The target was a type II toxin-antitoxin system RelE/ParE family toxin from a Planctomycetota bacterium.

Target sequence: MTTAYRLTPKAREGFHRIAFYVEERFGREVAERVVTDLENGFELLARNPDIGHRREDLTPDERVLFWSVGPTLIAYRSNPEWLEVLFVERGDIDWERLLTERLD

Starting minibinder, 84 residues: MRRRYIIRWLESVIRALDSMSEPRASATLPGGYIVDLSDLADDMRFLGLDADEVDEDEAETDEEMVEALRRAARRNLERLRAAR

A model of the two together, with the target as the first chain:
């Protein structure tokens, strides 16, 4: 049963923030496409939780995997019942600090 | 403004709440996205929507929470559609 997913509070905030940023910068049509691509990414990861990559430079937690959708990086974990999306943020932010403050 | 994204989100929320056979503490949105009801209220507030009638501390049952969320989602959707 790996077709369901949840977003943590920080992941939901990041997702909404990205949608707002893209709409303000590039308009409604681009924002809707980016949102759809992210949602498709979550669904893909829920079906294929092992396709992400480890980033030991960002976190020592080997269960945390990463997947890119355009300029957006998704940090997630998998468990037997659902995919847990931990963070959804632009790839160019300070991920080491984000993960240290939130995972430790 | 950010109307189309928020309208689409609200429509998904209403559809999920309306499709529940029994009140539950979480909703399932399209694509297998599971969200706790209290988190939906928080998302409304984060999005700048009116969620004042959704009082998680005063809701005594899942049914009360579902109804409050449904009313808030519908009211916000009507406001956004009217502003276009």
């Amino acid at each position: 049963m790996t077709t369901a997913y949840r977003l943590t509070p920080k992941a939901r905030e990041g997702f909404h923030r990205i949608a707002f940023y893209v709409e303000e910068r590039f308009g409604r049509e681009v924002a809707e496409r980016v949102v759809t691509d992210l949602e498709n990414g979550f669904e893909l990861l829920a079906r294929n939780p092992d396709i992400g990559h480890r980033r030991e430079d960002l976190t020592p937690d080997e269960r945390v995997l990463f997947w890119s959708v355009g300029p957006t990086l998704i940090a997630y974990r998998s468990n037997p019942e659902w995919l847990e999306v931990l963070f959804v943020e632009r790839g160019d932010i300070d991920w080491e600090r984000l993960l240290t403050e939130r995972l430790d | 403004m950010r109307r189309r994204y928020i309208i689409r989100w609200l429509e998904s929320v209403i559809r999920a709440l309306d499709s529940m056979s029994e009140p539950r503490a979480s909703a399932t949105l399209p694509g297998g996205y599971i969200v706790d009801l209290s988190d939906l209220a928080d998302d409304m507030r984060f999005l700048g929507l009116d969620a004042d009638e959704v009082d998680e501390d005063e809701a005594e049952t899942d049914e009360e929470m579902v109804e409050a969320l449904r009313r808030a989602a519908r009211r916000n959707l009507e406001r956004l559609r009217a502003a276009r």

All structures and mutation effects described here were computational predictions rather than measurements.

The first mutant, R8W with D43Q, scored far below the starting binder, which served as the template. Binder R8, in helix 1, had only grazed target E32, whereas binder D43, in helix 2, had lain against target R12 and formed a salt bridge with it. The mutant could not be placed reliably on the target. Losing the charge opposite R12 was a plausible cause, though the bulky tryptophan may also have contributed.

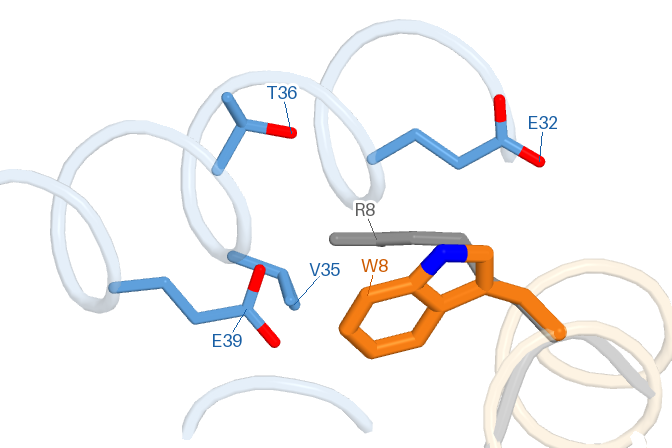
R8W overlaid on the template pose near target E32, V35, T36 and E39, with the old side chain gray, the new one orange and target residues blue. Throughout, dashed lines are the polar contacts of just the one model drawn; the discussion ignores those that don't recur across predictions.

Together, R4E, Y5R and Y33F were predicted to diminish binding sharply. In the template's helix 1, R4 sat against the like-charged target R28, while binder Y5 hydrogen-bonded to target H16 and rested on H16 and A19. Binder Y33, in strand 2, covered target Y5 and L7. No dependable pose emerged. Replacing the helix 1 tyrosine with a flexible cation may have been costly, but the three effects could not be separated.

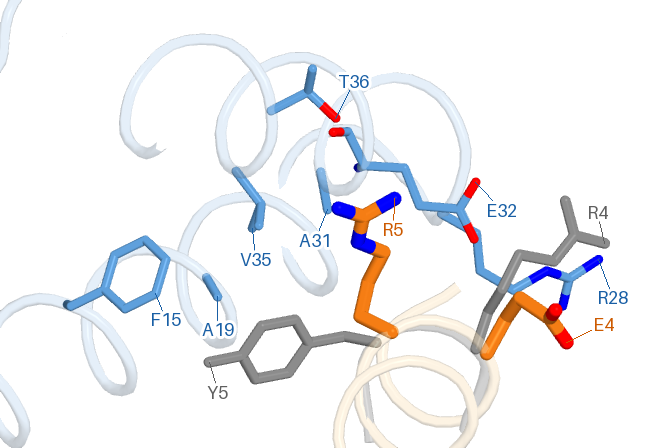
Y5R and R4E overlaid on the template pose, near target A19, R28, E32 and V35.

A mutant carrying G32A, D39P and F46R scored below the template. Binder G32, in strand 2, had made a backbone hydrogen bond with target Y5. In binder helix 2, D39 had formed a salt bridge with target R12, and F46 had leaned on target E13 and H16. The new binding mode was uncertain, although proline removes the charge and can distort a helix, and arginine gives up an aromatic face.

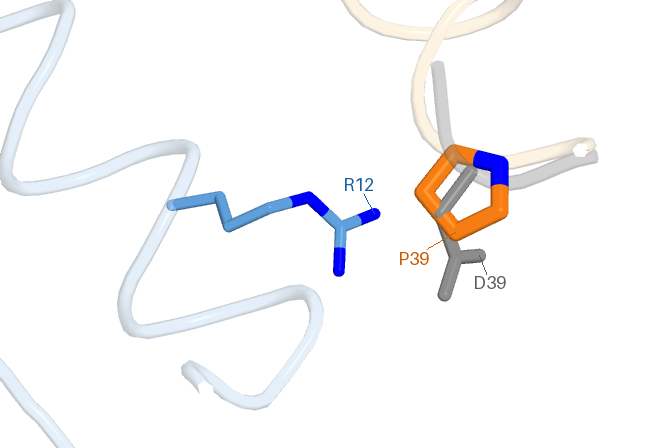
D39P overlaid on the template pose beside target R12.

M1K, Y5H and G31N were expected to reduce affinity greatly. The binder loop residues had been peripheral, with M1 brushing target E23 and G31 brushing target T3, Y5 and E43. With no trustworthy pose to inspect, one possible explanation was that the smaller histidine could not reproduce the packing and hydrogen bond of binder Y5 at target H16.

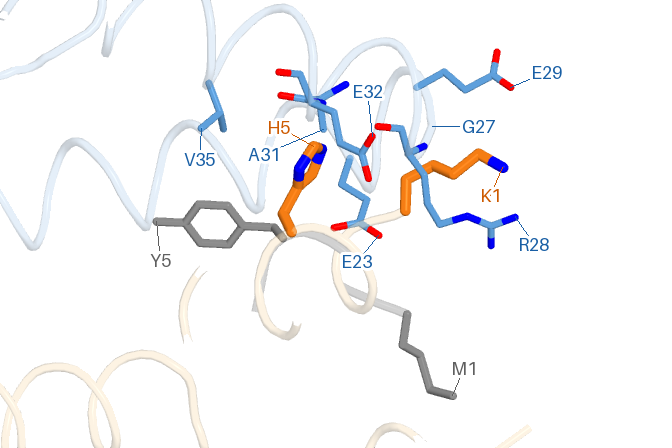
Y5H and M1K overlaid on the template pose, near target E23, R28, E32 and V35.

The strand 2 pair I34M and D36W also scored far below the template. Binder I34 had paired its backbone with target Y5 and set its side chain against target A4 and R6, while binder D36 had formed a salt bridge with that arginine. The mutant's placement was unresolved. It had lost both a β-branched residue suited to a strand and a complementary charge, and either could have mattered.

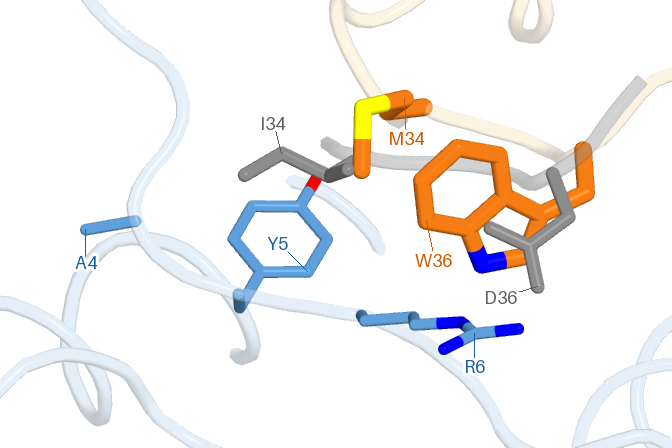
I34M and D36W with target A4, Y5 and R6.

Combining Y33R, I34L and D39N brought a large drop in predicted binding. Binder Y33 and I34 had lain along the target from A4 to L7, and binder D39 had paired with target R12. No reliable complex was obtained. The mutations traded an aromatic ring for a positive charge and neutralized an acid, probably a poor match for a surface presenting R6 and R12.

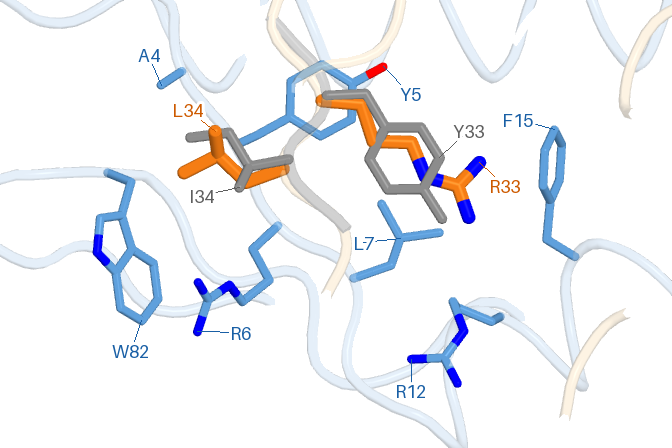
I34L and Y33R with target A4, Y5, R6, L7 and R12.

D39N with D43K was predicted to diminish binding severely. Both binder aspartates, a helical turn apart, had formed salt bridges with target R12. The mutant offered that arginine a neutral amide and a positive lysine instead, and it found no convincing pose. Because both mutations addressed one target residue, the result suggested that R12 needed negative charge opposite it, without showing which aspartate mattered more.

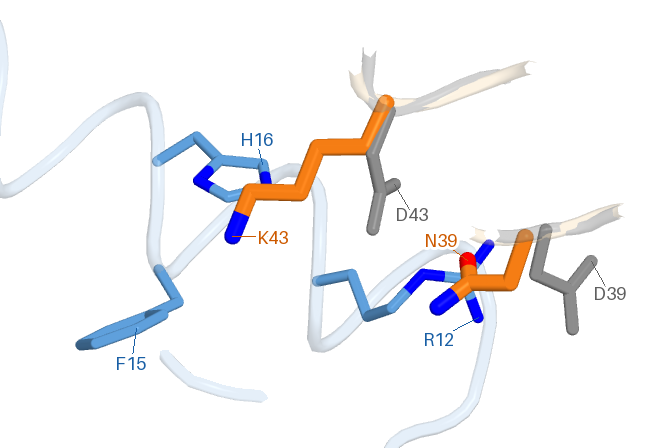
D43K and D39N overlaid on the template pose, near target R12, F15 and H16.

The R2F and D43P mutant scored far below the template. Binder R2, in the N-terminal loop, had rested against target F20, and whether phenylalanine could do the same was unclear because the pose was unreliable. Proline at binder position 43 removed a salt bridge to target R12 and may also have disrupted helix 2.

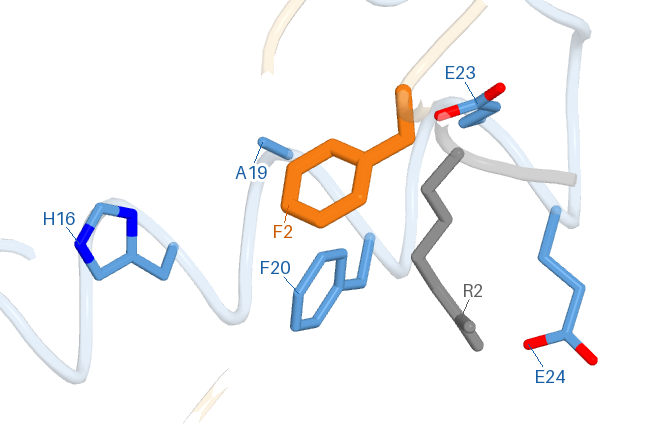
R2F overlaid on the template pose, near target F20, E23 and E24.

G32F and Y33M were expected to reduce affinity. Binder F32 kept the backbone hydrogen bond with target Y5, binder M33 still contacted target Y5 and L7, and binder G31 gained a backbone hydrogen bond to target Y5. The contacts therefore did not explain the decline, though a flexible methionine may have covered this patch less well than a flat ring.

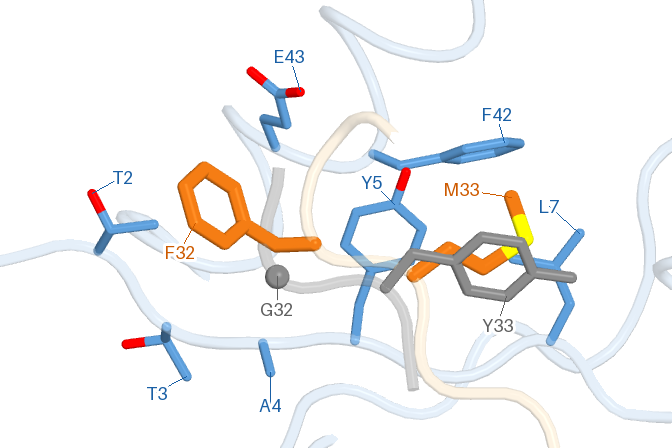
Y33M and G32F with target T3, A4, Y5, L7 and F42.

With G31A, I34D and F46Y, predicted affinity fell steeply. Binder G31 had made only glancing contact, I34 had lain against target A4 and R6, and binder F46 had met target E13 and H16. The mutant gave no dependable structure of the complex. Aspartate was a reasonable suspect, since it favors strands poorly and lacks isoleucine's nonpolar surface, but its effect was not isolated.

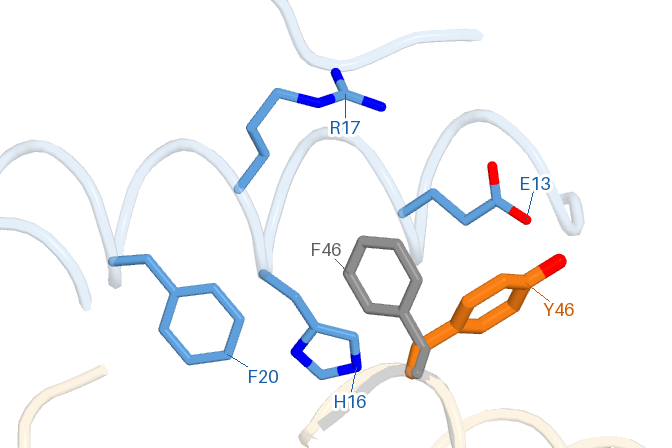
F46Y overlaid on the template pose, near target E13, H16, R17 and F20.

I34L with D36A scored below the template. Binder L34 preserved both the packing against target A4 and R6 and the backbone bond with target Y5. Binder A36, however, made no lasting contact where the aspartate had paired with target R6. That missing salt bridge was the simplest explanation, although leucine could have carried a cost of its own.

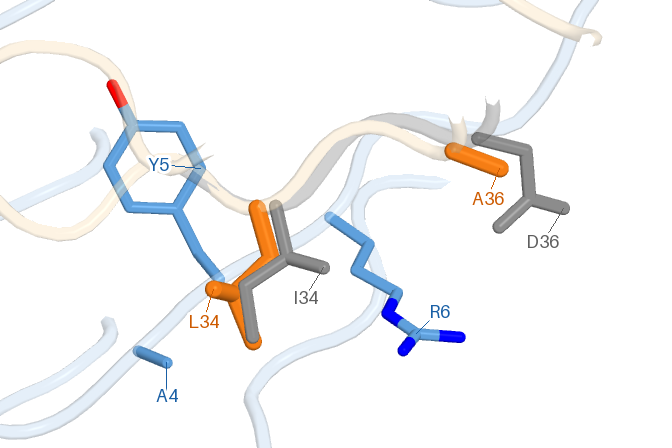
I34L and D36A with target A4, Y5 and R6.

Y33F and D39W were predicted to diminish binding strongly. The first mutation only removed a hydroxyl from the binder ring that lay on target Y5 and L7. The second put a large neutral indole where an acid had engaged target R12. That looked like the more disruptive change, but the pose was uncertain and a role for the hydroxyl could not be excluded.

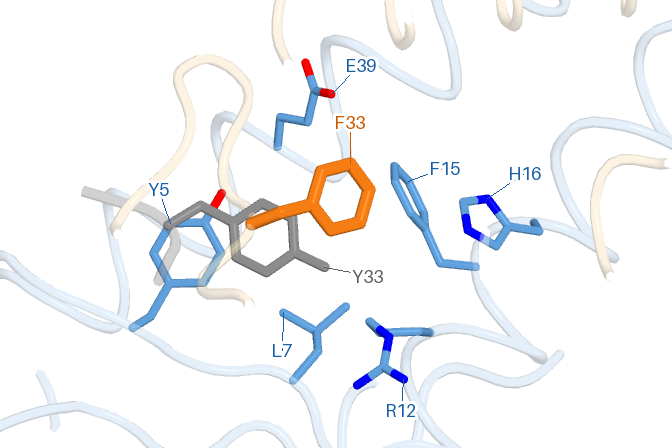
Y33F overlaid on the template pose, near target Y5, L7, R12 and F15.

The loop mutations R2L and G31R scored below the template. Binder R2 had contacted target F20, and binder G31 had skimmed target T3, Y5 and E43. An arginine near E43 might have offered a salt bridge, but no reliable pose supported one. The loop may instead have depended on glycine's backbone freedom.

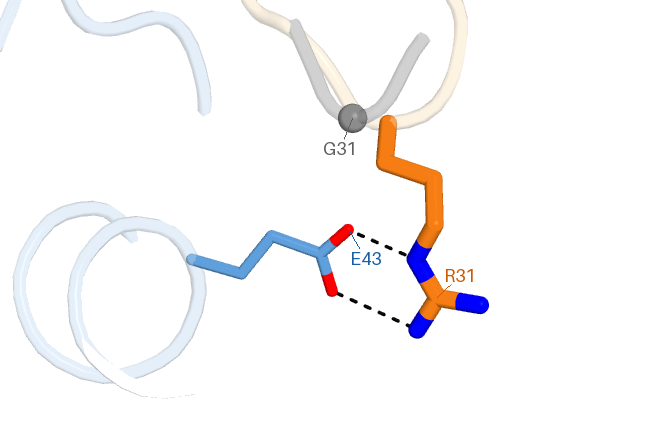
G31R with target E43.

Pairing R4E with G32P was expected to reduce affinity. Glutamate removed the like-charge pairing between binder R4 and target R28, in principle a favorable change. Proline, however, has no amide hydrogen and restricts the backbone, so it probably fitted badly where binder G32 had bonded to the main chain of target Y5. The modelled complex was too uncertain to confirm either effect.

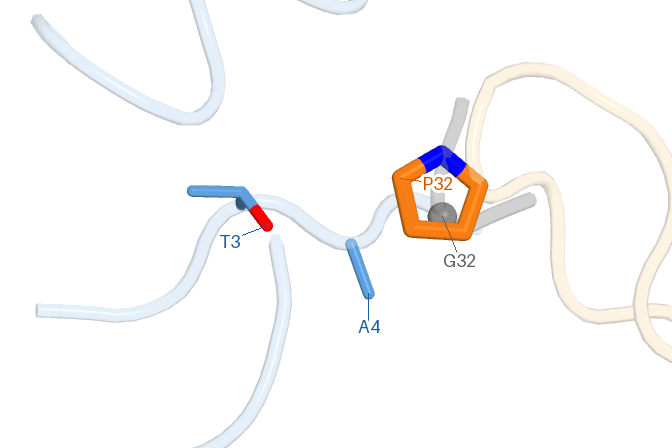
G32P with target T3 and A4.

R2F with D43N scored far below the template. The original binder residues had contacted target F20 and R12, respectively, and the mutant had no well-defined placement. Asparagine keeps roughly the shape of aspartate without its charge, so the result fitted a need for an acid at binder position 43. R2F, never tested alone, may have shared the blame.

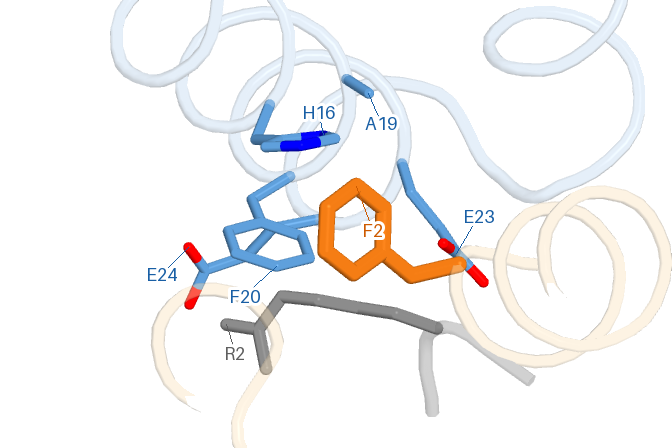
R2F overlaid on the template pose, beside target H16, A19, F20, E23 and E24.

S26D and F46L were predicted to boost binding, and this mutant became the template. In binder strand 1, S26 had hardly reached target R6, whereas D26 formed a salt bridge with it, adding to the one from binder D36. Binder L46 kept contact with target E13 but lost it with H16, which gained a hydrogen bond from binder D43. The added charge pair was a likely source of the gain, though the rearrangement around target H16 may have helped too.

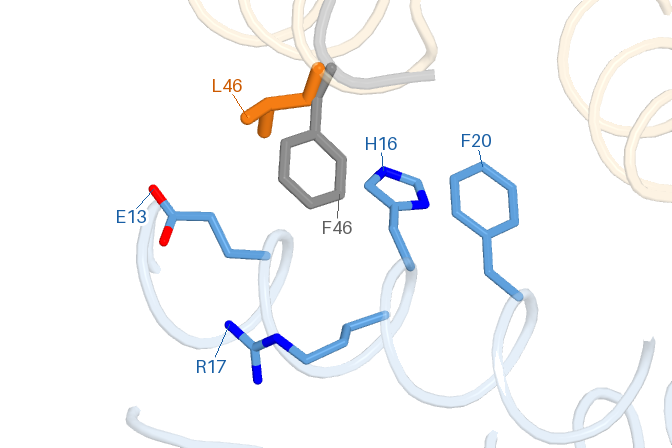
F46L with target E13, H16, R17 and F20.

On that template, R2G and R4E were expected to enhance affinity, and both were carried forward. Binder R2 had lain on target F20 and formed a salt bridge with target E24, while G2 only brushed target F20 and E23. Binder E4 kept contact with target R28, now without the like charge, and also met target E23. Binder R3, E4 and Y5 all gained backbone hydrogen bonds to E23. Relief of repulsion and a more flexible N-terminus may together have let the start of helix 1 settle against this acid, a natural partner for the free amides of a helix's first turn.

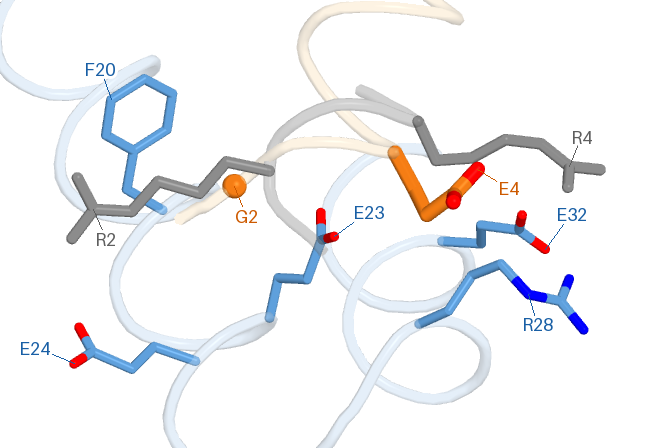
R4E and R2G with target F20, E23, E24, R28 and E32.

Adding I6V, L46Y and E58R gave a mutant that scored above the template and replaced it. Binder V6 rested on target F20 as isoleucine had. Binder Y46 reached both target E13 and H16, and binder W9 regained its packing against H16, while the hydrogen bond from binder D43 to that histidine disappeared. Binder position 58, in a loop, had no persistent target contact before or after. Fuller aromatic packing around H16 was a plausible explanation, but no single mutation could be credited.

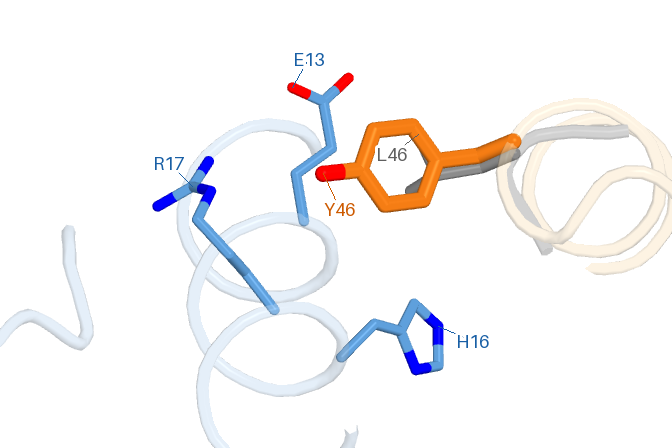
L46Y with target E13, H16 and R17.

R3K, G32I and I34E were predicted to diminish binding greatly and were not kept. Binder positions 32 and 34 both lost their backbone bonds with target Y5. Binder I32 and Y33 now lay against target F15, and binder E34 formed a salt bridge with target R6. In binder helix 1, K3 made no stable contact and E4 let go of target E23 and R28, which binder R8 engaged instead. The binder appeared to have shifted, and its new side-chain contacts evidently did not make up for the lost backbone bonds.

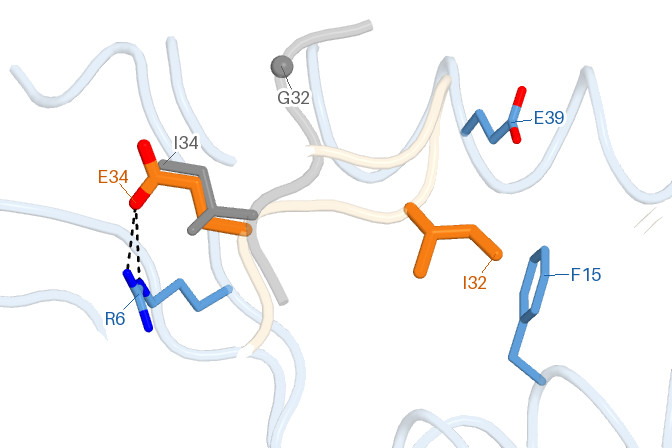
G32I and I34E near target R6, F15 and E39, with the template binder overlaid on the mutant pose.

The best design overall carried R2G, R4E, I6V, S26D, F46Y and E58R. It scored far above the starting binder, and its interface was predicted with confidence.

Final sequence: MGREYVIRWLESVIRALDSMSEPRADATLPGGYIVDLSDLADDMRYLGLDADEVDEDRAETDEEMVEALRRAARRNLERLRAAR

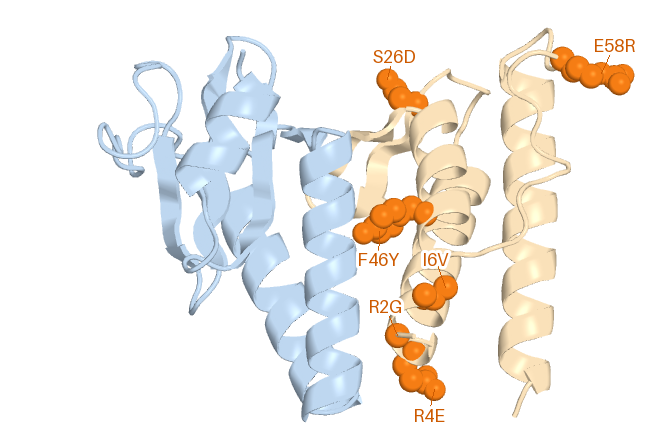
The whole final complex, with the target pale blue, the binder pale orange and side chains that differ from the start shown as orange spheres.

Taken together, the predictions favored acidic side chains opposite the target's arginines: binder D26 and D36 at R6, binder D39 and D43 at R12, and binder E4 near R28. Every mutant that replaced D36, D39 or D43 scored lower. All mutants combined several mutations, however, so individual roles remained inferences. R4E illustrated the difficulty, appearing in two losing combinations before it was kept alongside R2G.

The predictions also favored aromatic and nonpolar side chains around target H16, A19 and F20, supplied by binder Y5, V6, W9, Y46 and L47, with binder Y5 also hydrogen-bonding to H16 and reaching target V35. Backbone contacts completed the modelled interface. The start of binder helix 1, preceded by glycine, bonded to target E23. Binder G32 and I34 paired with the main chain of target Y5, while the aromatic Y33 and branched I34 of the binder covered the neighboring target side chains.

The combinations that the predictions disfavored were those that removed or reversed the charges facing target R6 and R12, replaced binder Y5 or Y33, put proline into the contacting helix or strand, enlarged binder G31 or G32, or exchanged binder I34 for an acid or another nonpolar residue.